Client: The target is a DUF3108 domain-containing protein, or possibly one domain of it. The site is mostly strands, together with nearby loops.

Target sequence: MIGVVGVLAAGPGAPASFALDAVSIVLPQDAPHYRVGDNWTFERSDPLSGKGRTFTQTVTSVHADGSASLLIGPGGGHLELTSEANVIPNGADARSCGIALHFPLRAGERYEADCMATAPSGMRVQRRAQCEVDGVETVKTKAGAFSAIKITMSGVWQPQYGPGGGPMEETLWYAPSVKRVVREEFQGRLAGRGAPATNAIELVHYDVKP

Starting 72-residue minibinder: SAAEAAEELEDAQRLYLVMRRKGTTDPEDIALMDEVLVVLLVNMSSGLSGGIPSDEQLAVIREFLRRFRGRA

Consultant: All structures and binding outcomes here are computed, not measured. Every swap is in the binder, and each variant is compared with the running best, initially the starting design.

Client: How does D34E+P53Y affect affinity?

Consultant: Predicted affinity falls sharply. Binder Asp34 rests against target Pro163 and Arg193, whereas the longer Glu only grazes Arg193. Binder Tyr53 loses proline's backbone hydrogen bond to target Arg53.

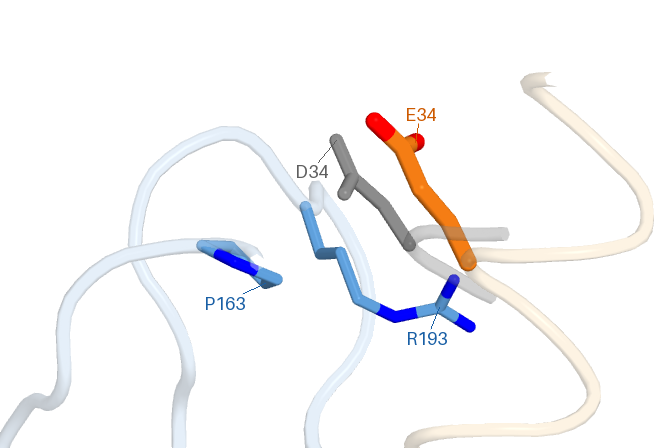
D34E near target Pro163 and Arg193, with the old side chain gray, the new one orange and target residues blue. In every panel, a dashed line is a polar contact in that particular model; some don't hold up in repeat predictions, and the text doesn't count them.

Client: True or false: N43W+G50L changes binding very little.

Consultant: False; predicted binding deteriorates badly. Binder Leu50 reaches target Pro89, but Trp43 gives up asparagine's hydrogen bond to target Arg44 and finds no lasting replacement.

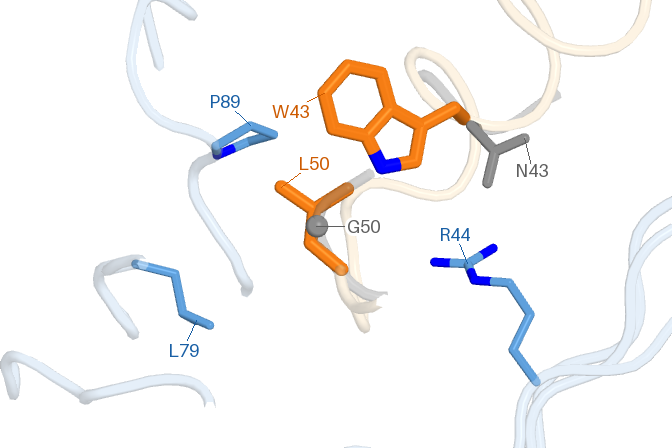
G50L and N43W with target Arg44, Leu79 and Pro89.

Client: Does R14Y+N43H weaken the interaction?

Consultant: Yes, greatly, in the prediction. Binder Tyr14 loses arginine's hydrogen bond to the target's Pro120 backbone, and His43 only brushes target Arg44. Both variants replacing Asn43 lose its hydrogen bond, which suggests it matters, though neither isolates it.

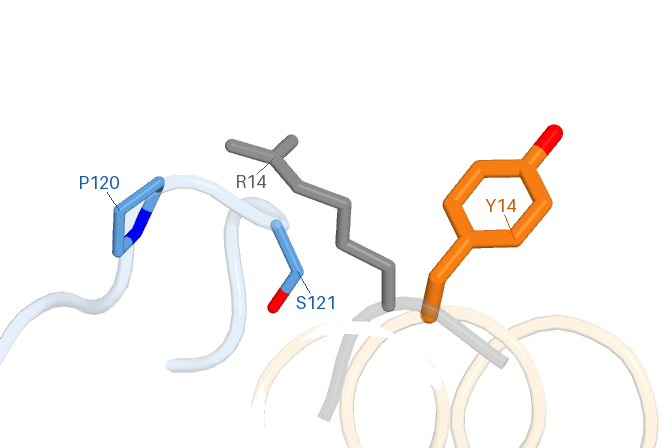
R14Y beside target Pro120 and Ser121.

Client: Does Q13S+R14T+S54L+Q57E reduce the binder's hold?

Consultant: Yes, the modelled hold is much reduced, and the binder shifts. Its Ser13 still hydrogen-bonds to target Ser121 but no longer lies against Met123. Binder Thr14 and Leu54 have no stable partners, so Ser54's hydrogen bond to target Asp46 is gone.

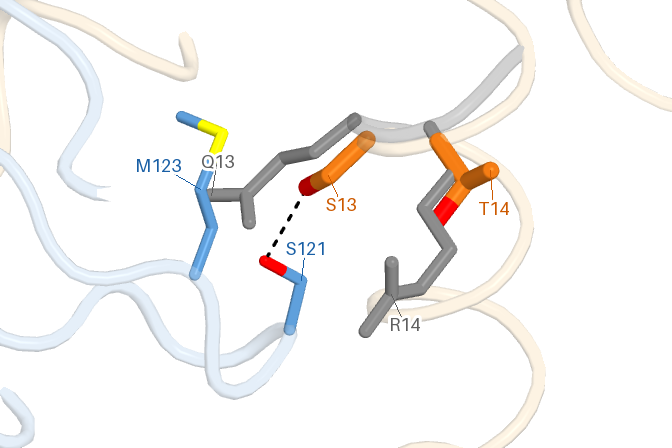
Q13S and R14T near target Ser121 and Met123, with the old binder laid onto the new pose.

Client: Will the target be bound less tightly after A2L+A5D+R20F+G50P?

Consultant: No, more tightly, as computed, making this the running best. Where the binder's alanines hardly reach the target, Leu2 meets target Pro74 and Asp5 forms a salt bridge with target Arg53. Binder Phe20 keeps the contact with target Tyr161, while Pro50 settles against target Val87 and Pro89. Added nonpolar contact and charge pairing may both help.

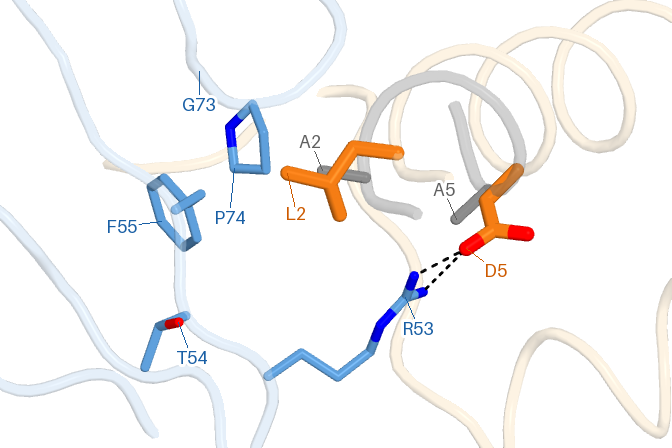
A2L and A5D with target Arg53, Phe55 and Pro74.

Client: If the binder carried V38I+S46E, would binding get stronger?

Consultant: No, predicted binding stays about the same, so neither swap is kept. Binder Ile38 covers target Trp157, Leu190 and Ala197 just as valine does. Binder Glu46 loses serine's hydrogen bond to target Glu184, apparently at little cost.

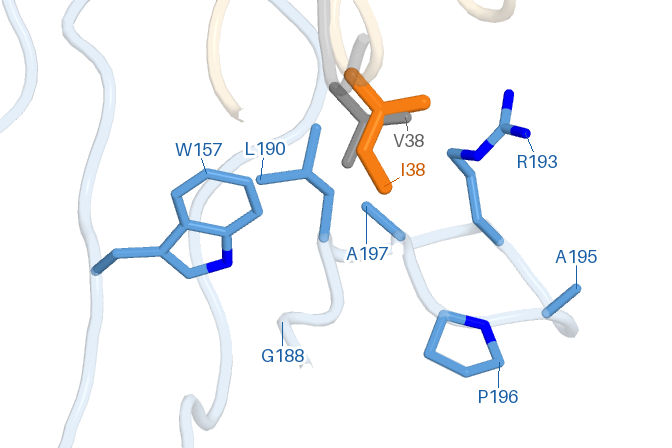
V38I among target Trp157, Leu190 and Ala197.

Client: Evaluate the effect of R14F+E35D on affinity.

Consultant: No discernible effect is predicted. In the running best, binder Arg14 already lacks its hydrogen bond to target Pro120, so Phe mainly gives up some contact with target Ser121. Binder position 35 contributes little with either acid.

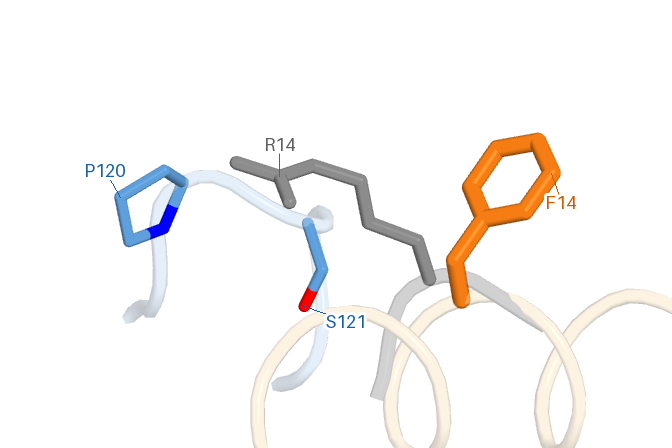
R14F beside target Pro120 and Ser121.

Client: True or false: A3S+E35G+M44P+L48I makes little difference.

Consultant: False; computed binding is far weaker, and the pose moves. Binder Met44 spreads across target Ala117, Thr118, Ala119 and Val125, and proline abandons that patch. Proline and glycine may also destabilize the binder's second helix. Binder Ile48 stays against target Phe42, Val181 and Ile201 but loses leucine's backbone hydrogen bond to target Glu184.

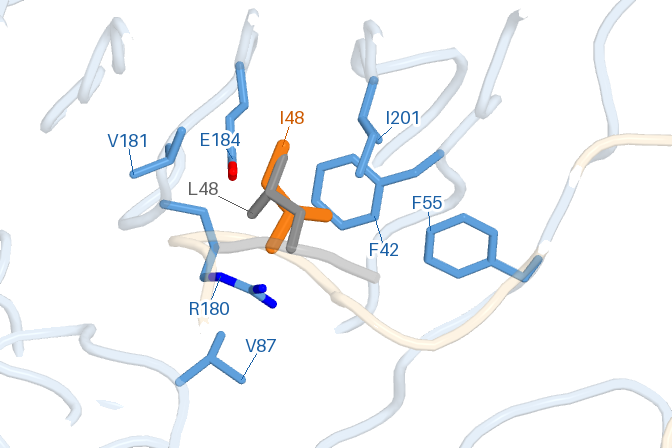
L48I among target Phe42, Val181, Glu184 and Ile201.

Client: Does S1W+S54M weaken the interaction?

Consultant: Yes, the predicted interaction is much weaker, with the binder in a different pose. Its previously unengaged first position now meets target Pro120, while Met54 loses serine's contacts with target Arg44 and Asp46. A small polar residue may suit that charged spot better.

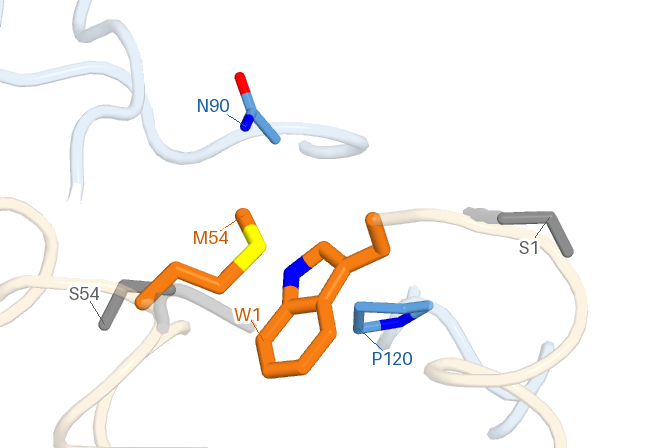
S54M and S1W with target Asn90 and Pro120, the old binder laid onto the new pose.

Client: Does L41F+E56S loosen the hold?

Consultant: No, the modelled hold becomes firmer, and this is the new running best. Binder Phe41 keeps leucine's contacts with target Val125 and Trp157 and trades the others for Met168 and Phe186, a hydrophobic setting that plausibly suits a ring. Binder Ser56 hydrogen-bonds to target Asp46, where glutamate puts two negative charges together. Either swap could supply the gain.

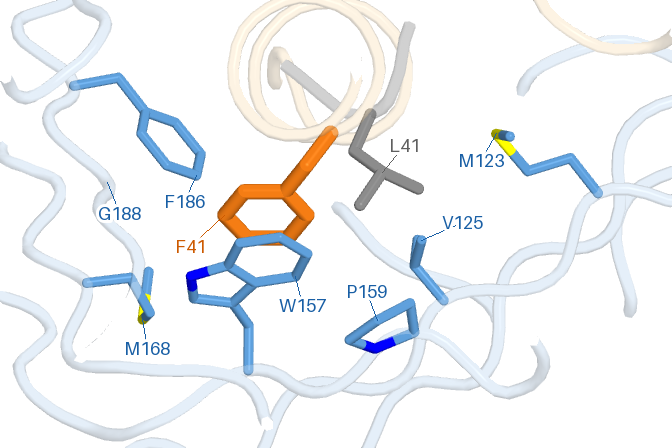
L41F among target Val125, Trp157, Met168 and Phe186.

Client: Will the target be bound less tightly after F41E+D55L?

Consultant: Yes, less tightly, by prediction. Binder Glu41 loses target Val125 and Met168 and brings a charge into nonpolar surroundings, which is probably costly. Binder Leu55 still touches target Arg53 but cannot form aspartate's salt bridge.

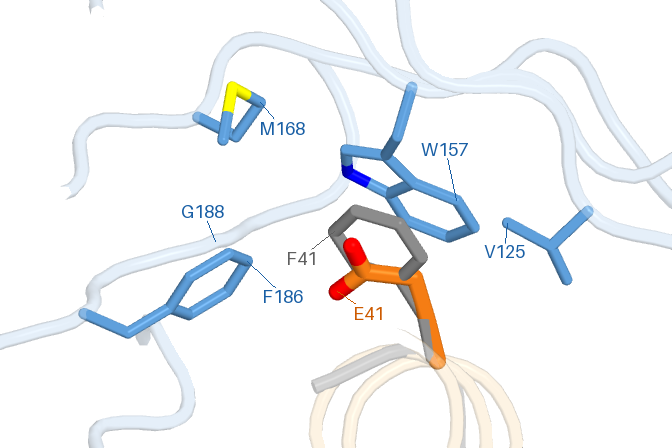
F41E among target Val125, Trp157, Met168 and Phe186.

Client: Would L2M+S54E+D55A+Q57N strengthen binding?

Consultant: No, it is expected to weaken considerably. Binder Met2 adds contacts around target Phe55, but binder Glu54 sits near the similarly charged target Asp46. Binder Ala55 loses the salt bridge to target Arg53, and the shorter Asn57 loses a hydrogen bond to target Asn199.

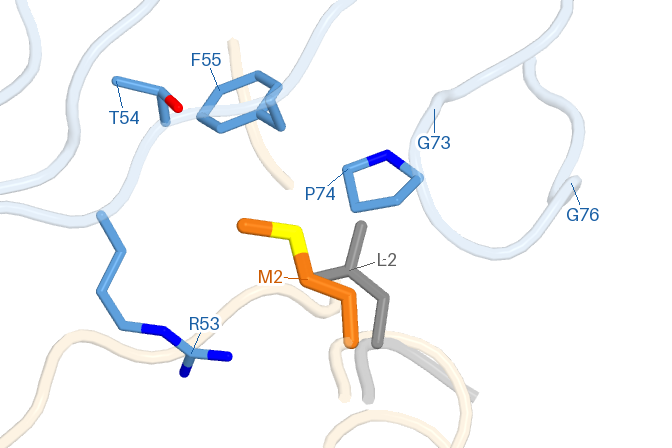
L2M near target Arg53, Phe55 and Pro74.

Client: What does V39I+S45F do to affinity?

Consultant: Predicted affinity increases, and this becomes the running best. Binder Ser45 leans only on target Phe186, whereas Phe also reaches Cys97, Cys115, Ala117, Val125 and Arg127. Binder position 39 just skims target Ala197 either way. Filling that largely nonpolar pocket is the likelier explanation, though the swaps come together.

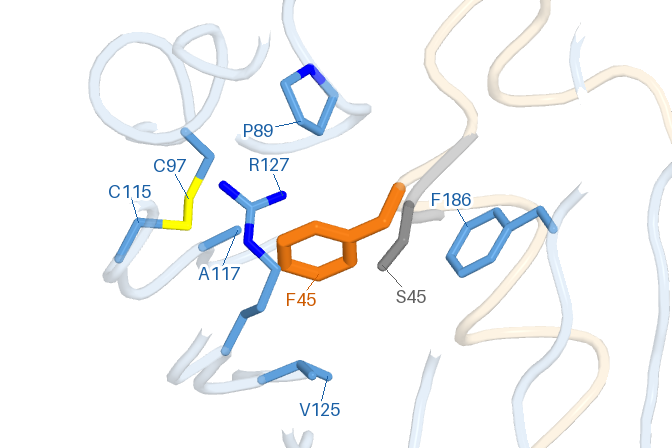
S45F among target Cys97, Cys115, Ala117, Val125, Arg127 and Phe186.

Client: True or false: A3L+F20V changes binding very little.

Consultant: True, according to the prediction. Binder Leu3 loses a backbone hydrogen bond to target Gly75, and Val20 retains only faint contact with target Tyr161 and Gly162. Neither interaction seems essential.

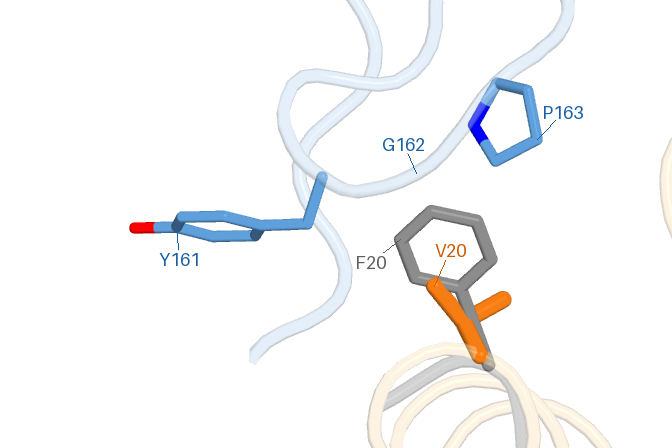
F20V near target Tyr161, Gly162 and Pro163.

Client: Does G47R+P50G weaken the interaction?

Consultant: Yes, the computed interaction weakens. Binder Arg47 gains a salt bridge with target Glu170 but approaches the positive target Arg127. Binder Gly50 loses proline's contacts with target Leu79, Val87 and Pro89, and may make the loop floppier.

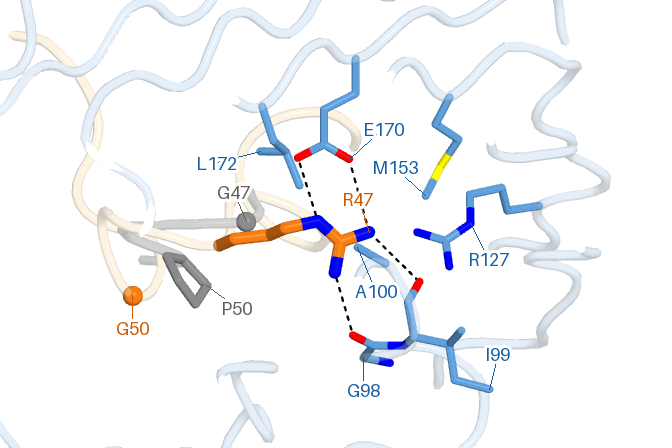
G47R and P50G with target Arg127, Glu170 and Leu172.

Client: Does A3L+R14F reduce the hold?

Consultant: No, the predicted hold is essentially unaffected. Here binder Leu3 preserves the backbone hydrogen bond to target Gly75, while Phe14 again sits more loosely than arginine against target Ser121. Both positions appear to tolerate these swaps.

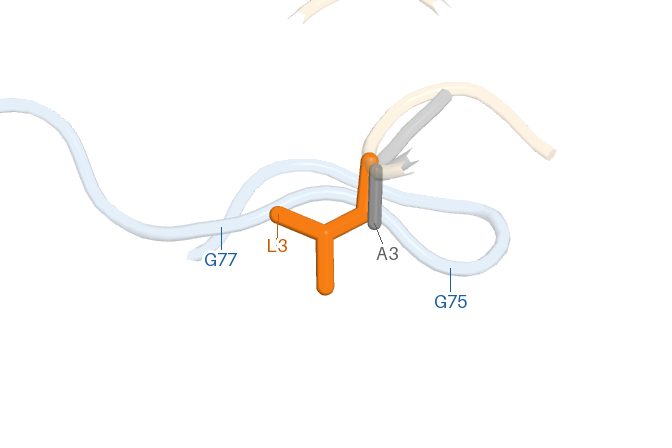
A3L beside target Gly75 and Gly77.

Client: Will the target be bound less tightly after F41L+F45W+P50H+Q57H?

Consultant: Yes, modelled binding is weaker. Binder Leu41 gives up target Met168 and Phe186, and Trp45 loses target Cys115, Ala117 and Phe186, perhaps because it is too bulky. Binder His50 keeps only target Val87, and His57 loses the hydrogen bond to the target's Thr198 backbone.

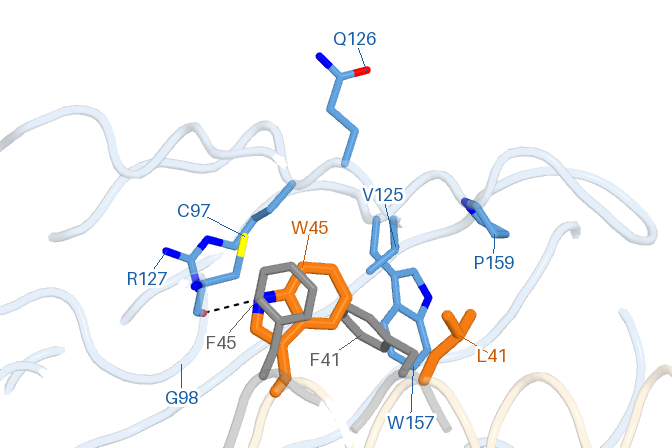
F45W and F41L with target Cys97, Val125, Arg127 and Trp157.

Client: Which design comes out best overall?

Consultant: The one carrying A2L+A5D+R20F+V39I+L41F+S45F+G50P+E56S. It is predicted to bind far better than the start, with a confidently modelled interface.

Final sequence: SLAEDAEELEDAQRLYLVMFRKGTTDPEDIALMDEVLVILFVNMFSGLSPGIPSDSQLAVIREFLRRFRGRA

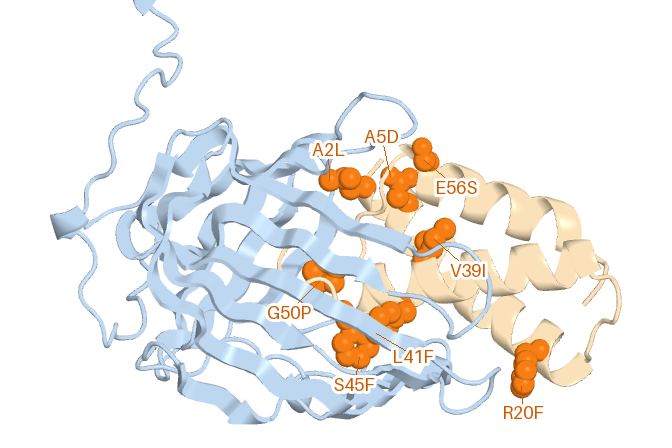
The whole final complex, with the target pale blue, the binder pale orange and side chains that differ from the start as orange spheres.

Client: What does this target want from a binder?

Consultant: The predictions favor a hydrophobic face on the binder's second helix. Phe41 and Phe45 fill the region around target Val125 and Phe186, flanked by Met44 and by Val or Ile at binder position 38. In the following loop, Leu48 lies against target Phe42 and Ile201, and Pro50 against target Val87 and Pro89.

Around that core, they favor matched polar groups: binder Asn43 and Gln57 bonding to target Arg44, small serines at binder positions 54 and 56 beside target Asp46, and binder Asp5 and Asp55 pairing with target Arg53. Binder positions 3, 14 and 20 look more forgiving.

They disfavor charge at binder position 41, proline at 44, rings at 43, larger residues at 54, and losing Pro50 or Asp55. Since every variant combines swaps, these single-position preferences remain inferences.